Reading a nanobody interface with LAMTOR5

The target, late endosomal/lysosomal adaptor and MAPK and MTOR activator 5 from Parachela: MEAQLEKNIREVMNQPQVTGAMCIDRKGLCLTAKGNADSSAAGFLSEISKFANQIVSSDGDSPVVALEYSKSQILLKGGESVCTVIYKEKQQK

The starting nanobody: QVQLQESGGGLVQAGGSLRLSCAASGRTFSIVASGWFRKAPGKEREFVAAIKEKNNKPYYADSVKGRFAFSRDNAKNTVYLQMNSLKPEDTAVYYCVALAQVDYYSGDPFFILYWGQGTQVTVSS

A model of the two together, with the target as the first chain:
């Protein structure tokens, strides 16, 4: 499991504008982190994912939640076993 | 964009009450849920309460259920958290949050979570 998560995180890190990534288990423990991902925030980000799922989850859909900052964003998507977190630079328009 | 401004924090003795307010501005029509998180010293931020806009259904963390009441004034785009029977354990910075739907990206539902700046609540024994 951890080896596959490491491979998946490496692939995400190759995508445009991605500066960091991490995976968080159901208890809020950081399983792997790359780039500027802040593993000390894993518990907090897990609580956000749970909040969103409780409120807006529907038939088979797992919400993607963004935390927006002036030049960057953090994207969260809860899965069955892990929450995936992606740190990106925002496209300025 | 949605901006959130909290107010109503302060110092209160155990057993007392406070009412927190959160005024929303900007694209408020996109908000699908509003809520409160709190950060106590030495602890992670935690969920406190939320309300779903569509059905006005409140949700509470077990630690506050029966003591806190969430309400909304749609005319003012403002939500309130009435906190009664306060305990020292309720001491924290309370953050207002709003979950807003973005409707143009992918097959997955996409939302933005907006945060207020926080308001301090201190409950003395």

The site combines a helical face of the target, bearing Phe44, Ile48, Phe51 and Ile55, with a strand running from Val64 to Glu68 and the loop between them. All structures and binding outcomes here are computed, not measured. Numbering is sequential along each chain, with no antibody scheme. Substitutions are always in the binder, and each candidate is compared with the reference, the best design so far.

1. What do leucine in place of Ala50 and proline in place of Phe110 do to binding? They are predicted to impair it. Leu50 adds the target's Ile55 to its contact with Phe51, but Pro110 keeps only Val64, giving up Ala66 and Leu75. The binder's Pro109 also loses its backbone hydrogen bond to Val64. Proline may distort the pairing with the target strand, though neither substitution is tested alone.

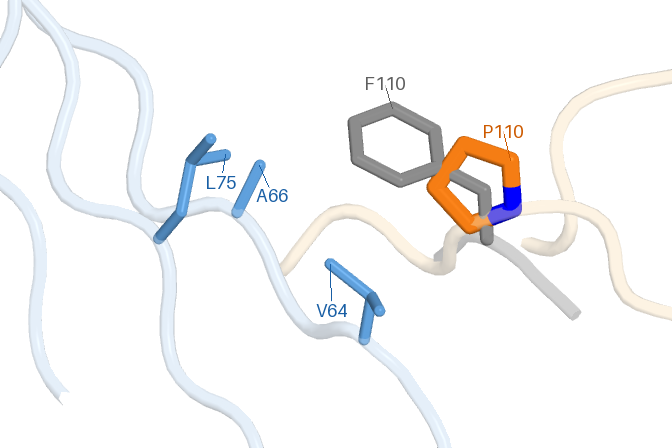
Proline in place of Phe110 near the target's Val64, Ala66 and Leu75, with the old side chain gray, the new one orange and target residues blue. These views use one predicted model apiece and draw its polar contacts as dashes; the text counts only contacts that most of the models share.

2. Does tryptophan in place of Tyr59 raise binding? It does, by prediction, and this candidate becomes the reference. The tyrosine, in CDR2, has no stable hold on the target, whereas tryptophan lies against Phe51 and Gln54. Its larger ring probably bridges a gap to the helix. The binder's Lys52 also gains a hydrogen bond to the Gln54 backbone.

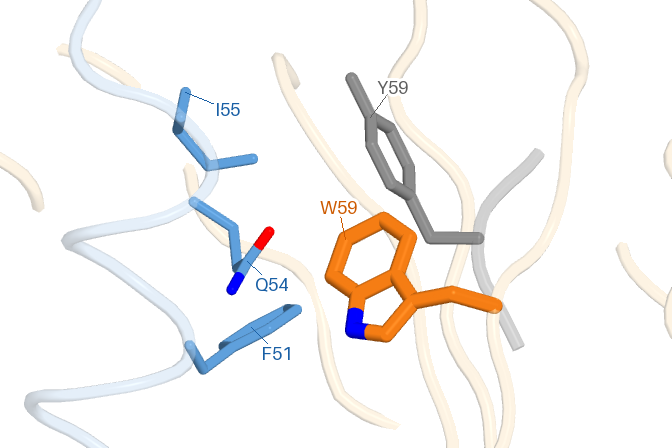
Tryptophan in place of Tyr59, with the target's Phe51, Gln54 and Ile55.

3. Is there any benefit from asparagine in place of Phe111? None; it is a large predicted liability. This CDR3 residue keeps its backbone bonds to the target's Val64 and Ala66, but trades packing on Ile55, Val56 and Pro63 for a Val65 contact and another hydrogen bond. A small polar group seems a poor filler for this greasy hollow.

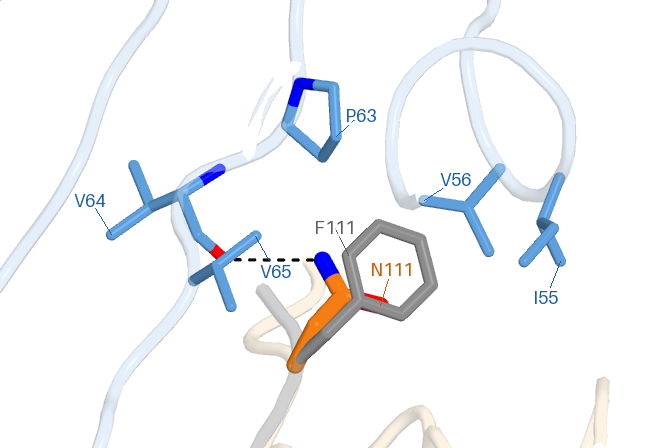
Asparagine in place of Phe111, among the target's Ile55, Val56, Pro63 and Val65.

4. Is a colleague right that the candidate with arginine in place of Leu99 binds more poorly? Yes, far more poorly in the prediction. The CDR3 leucine rests on the target's Phe51, Ala52 and Ile55, while the arginine candidate cannot be placed reliably. Burying a long, charged side chain against that nonpolar patch is probably costly.

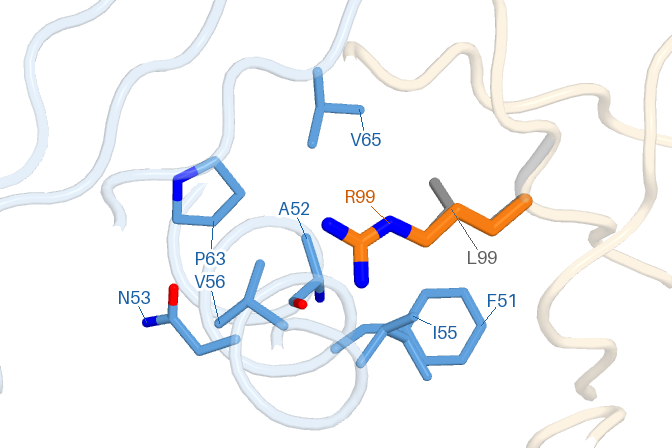
Arginine in place of Leu99, laid onto the reference pose near the target's Phe51, Ala52 and Ile55.

5. How is binding affected by phenylalanine in place of Leu113? Positively, the model says, and this becomes the reference. The CDR3 residue retains the target's Ile48 and Phe51 and its backbone bond to Ala66, and now reaches Leu67 too. The ring appears to fill the space between helix and strand more completely.

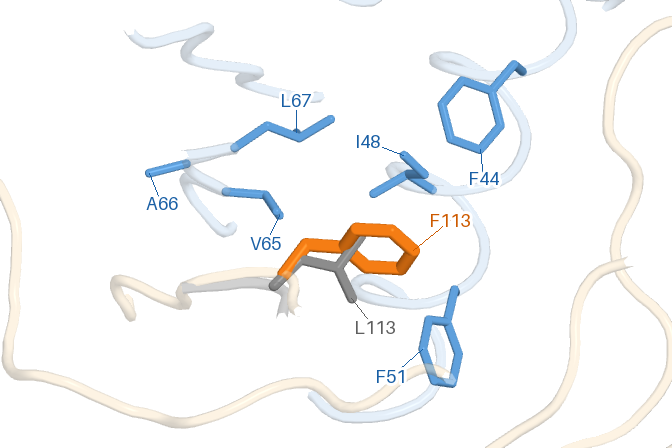
Phenylalanine in place of Leu113, with the target's Ile48, Phe51, Ala66 and Leu67.

6. What do serine in place of Asp108 and leucine in place of Phe110 do to binding? They leave predicted binding about the same, so the reference stays. Ser108 exchanges a salt bridge with the target's Lys77 for hydrogen bonds to Lys77 and the Ser62 backbone. Leu110 touches only Val64. Losing Ala66 and Leu75 is tolerated here, so that loss alone is unlikely to explain the Pro110 candidate.

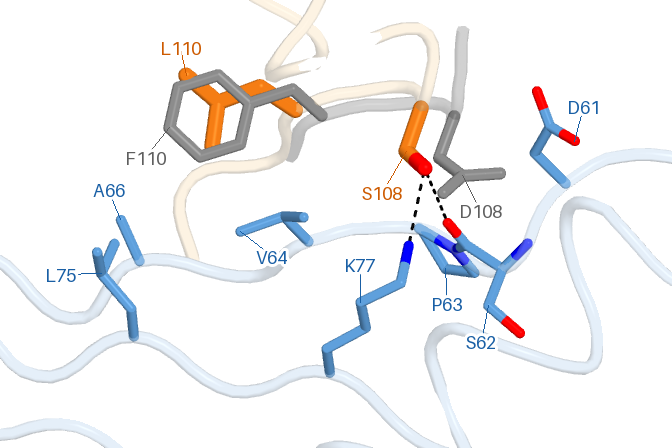
Serine in place of Asp108 and leucine in place of Phe110, with the target's Ser62, Val64, Ala66, Leu75 and Lys77.

7. Does serine in place of Asp108 raise binding on its own? It doesn't; predicted binding is flat. Serine forms the same two hydrogen bonds. Aspartate is attracted to the target's Lys77 but also sits near the like-charged Asp61, so removing its charge may cancel a benefit and a cost together.

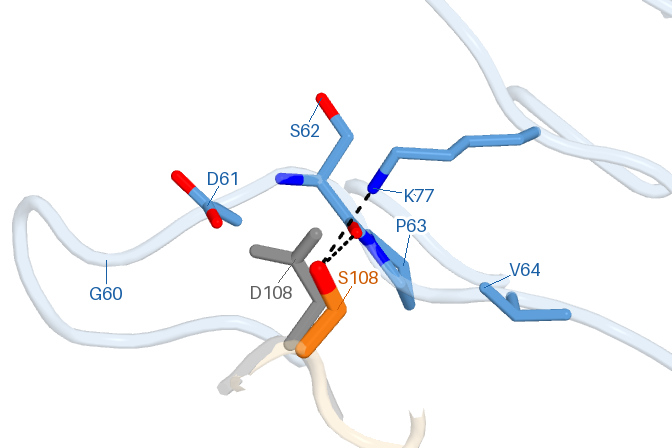
Serine in place of Asp108, near the target's Asp61, Ser62 and Lys77.

8. Is there any benefit from arginine in place of Pro109? No benefit and no harm are predicted. Arginine preserves the contact with the target's Val56 and the backbone bond to Val64, but loses the packing on Asp61 and forms no salt bridge with it. The strand pairing apparently does not need proline's rigidity.

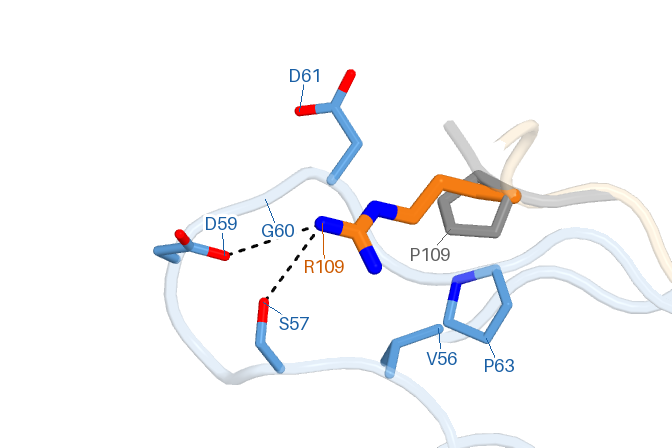
Arginine in place of Pro109, beside the target's Val56, Asp61 and Pro63.

9. Is it true that the candidate with phenylalanine in place of Trp59 and asparagine in place of Phe113 binds more poorly? Yes, the predicted drop is large. No trustworthy pose emerges to show new contacts. Both original rings lie against the target's Phe51, and a polar residue at 113 would also face Ile48 and Leu67. That mismatch is a plausible cause, but the two effects cannot be separated.

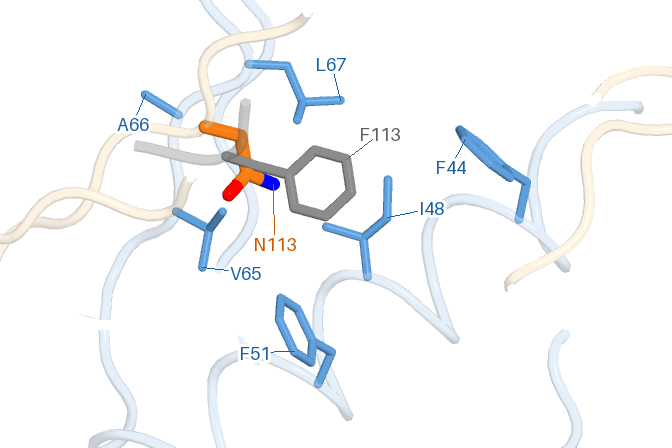
Asparagine in place of Phe113, with the target's Ile48, Phe51 and Leu67.

10. How is binding affected by arginine in place of Lys52? It isn't, really, in the model. Both CDR2 side chains hydrogen-bond to the backbone of the target's Gln54. Arginine adds another bond to Gln54 and gives up touching Ile55, seemingly an even exchange.

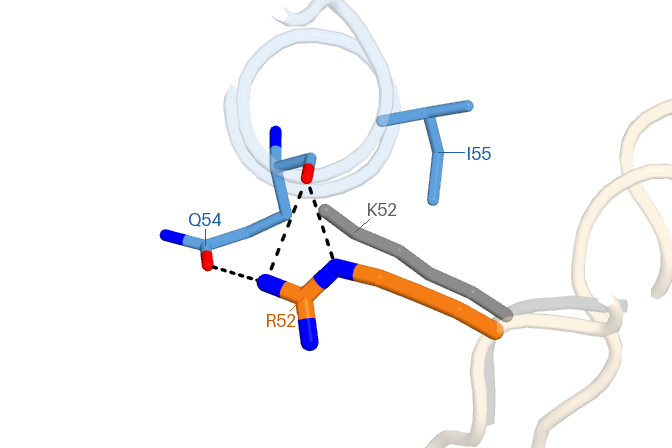
Arginine in place of Lys52, next to the target's Gln54 and Ile55.

11. What do threonine in place of Gly35 and methionine in place of Phe111 do to binding? They sharply impair it, as modelled. Thr35 makes fuller contact with the target's Phe51, while Met111 holds Ile55 and Val56 but loses Ala52, Pro63 and Val65. A flexible chain may fill the hollow less well than a ring, although crowding by threonine could contribute.

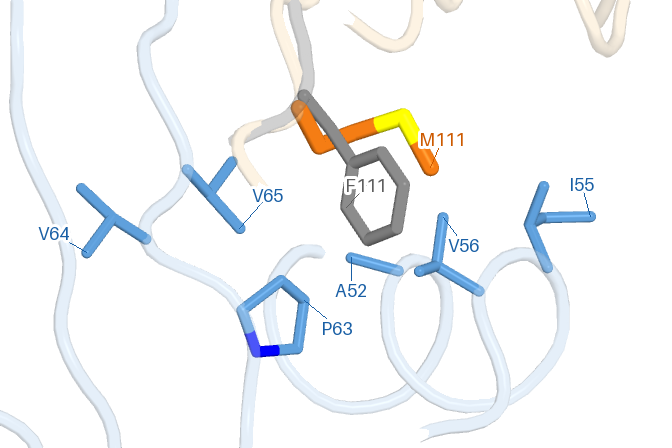
Methionine in place of Phe111, with the target's Ala52, Ile55, Val56, Pro63 and Val65.

12. Does serine in place of Val32 raise binding? It doesn't; the prediction holds level. The CDR1 valine leans on the target's Ile55, which serine only grazes. The binder's Leu99 picks up Ile55, perhaps making up the difference.

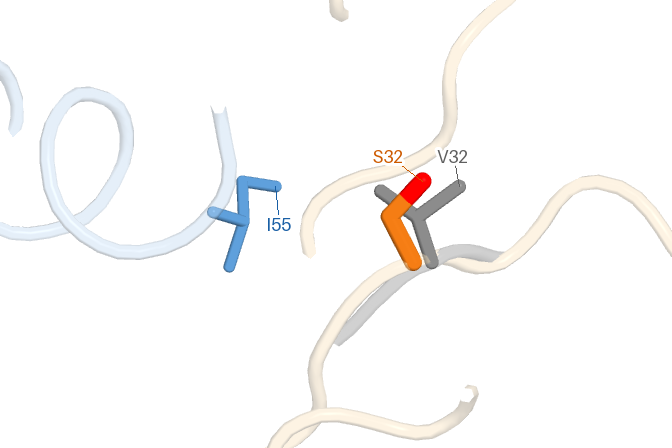
Serine in place of Val32, beside the target's Ile55.

13. Is there any benefit from valine in place of Ser34 and isoleucine in place of Phe111? None; binding is expected to fall steeply. Ser34 just brushes the target's Phe51, and valine makes no lasting contact. Ile111 keeps Val56, Pro63 and Val65 but loses Ala52 and Ile55. Valine may share the blame, yet every replacement of Phe111 has fared badly with its backbone bonds intact, suggesting that the ring matters.

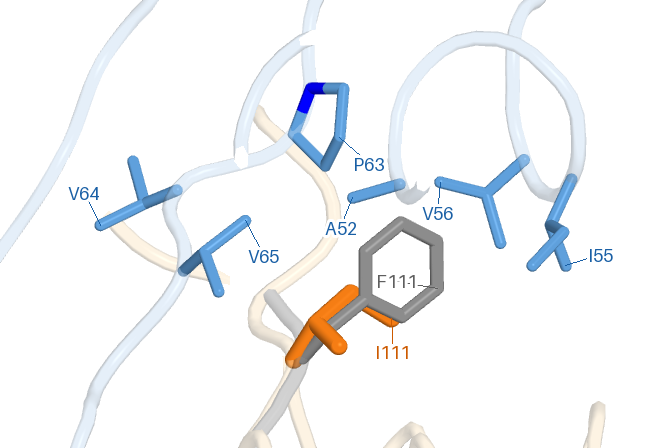
Isoleucine in place of Phe111, with the target's Ala52, Ile55, Val56, Pro63 and Val65.

14. Is a colleague right that the candidate with arginine in place of Lys52 and valine in place of Leu99 binds more poorly? Yes, and by a wide predicted margin. Arg52 keeps lysine's contacts and was neutral alone, which points to Val99. It still touches the target's Phe51 but swaps Ala52 for Ile55. The shorter branch may not reach deeply enough.

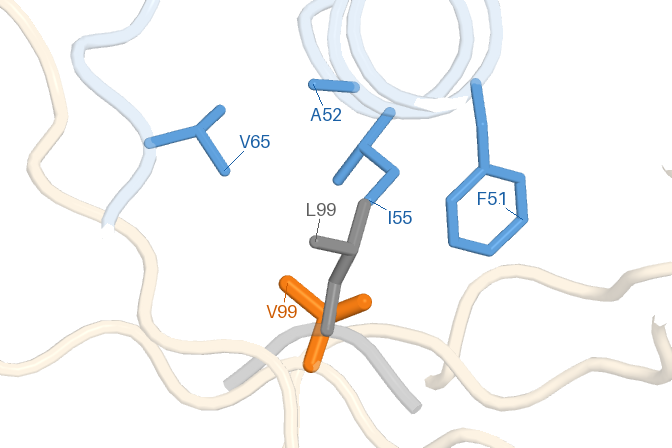
Valine in place of Leu99, with the target's Phe51, Ala52 and Ile55.

15. How is binding affected by proline in place of Leu99? Very negatively, by prediction. Proline likewise swaps the target's Ala52 for Ile55, and the binder's Trp115 loses Leu67 and Tyr69. Proline may also strain the base of CDR3. Taken with arginine and valine, this suggests the position needs both leucine's shape and its nonpolar character.

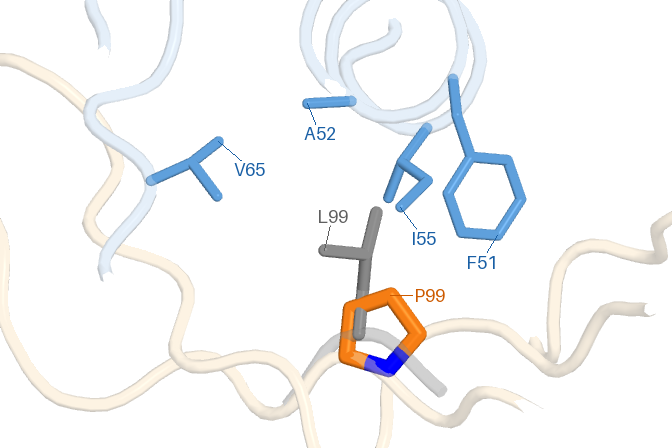
Proline in place of Leu99, with the target's Phe51, Ala52 and Ile55.

16. What do glycine in place of Ala33 and arginine in place of Pro109 do to binding? They enhance predicted binding, and both are carried forward. Gly33 gives up the target's Phe51 and scarcely meets Ile55, while the binder's Phe37 and Phe47 gain Phe51. Arg109 now hydrogen-bonds to the target backbone at Val56 and Asp61. Since arginine alone was neutral, the gain presumably needs glycine, alone or in partnership, perhaps because losing a methyl group lets the surfaces resettle.

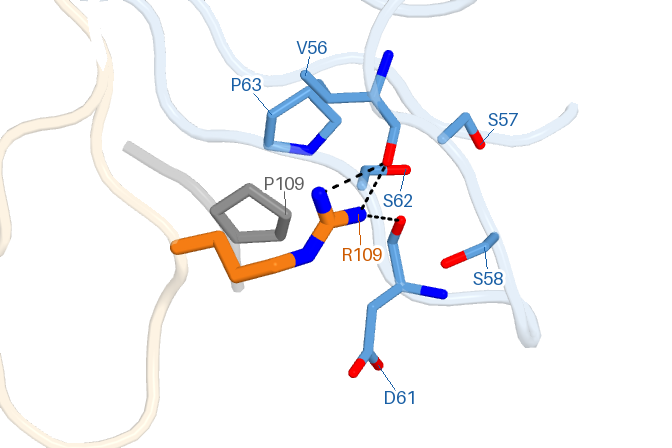
Arginine in place of Pro109, with the target's Val56, Ser57, Asp61 and Pro63.

The best design overall carries Gly33, Trp59, Arg109 and Phe113. Its interface is modelled with confidence, and it is predicted to bind far better than the start.

Its sequence: QVQLQESGGGLVQAGGSLRLSCAASGRTFSIVGSGWFRKAPGKEREFVAAIKEKNNKPWYADSVKGRFAFSRDNAKNTVYLQMNSLKPEDTAVYYCVALAQVDYYSGDRFFIFYWGQGTQVTVSS

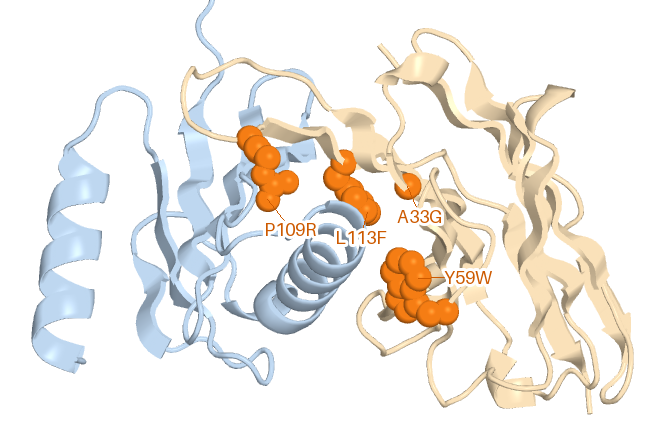
The final complex, with the target pale blue, the binder pale orange and side chains that differ from the start as orange spheres.

What does this target want from a binder? The predictions favor a CDR3 that pairs its backbone with the target's Val64 and Ala66 while filling the nonpolar space between strand and helix. In the binder, that means leucine at 99 and phenylalanine at 111 and 113, with tryptophan at 59 and framework Phe37 and Phe47 covering the helix. Glycine at 33 is favored together with arginine at 109.

Binder positions 32, 52, 108 and 110 tolerate some change, and extra hydrogen bonds at 52 or 108 bring no predicted gain. The predictions argue against smaller, polar or charged replacements at 99 and 111 and, less certainly, against a polar residue at 113 or proline at 110.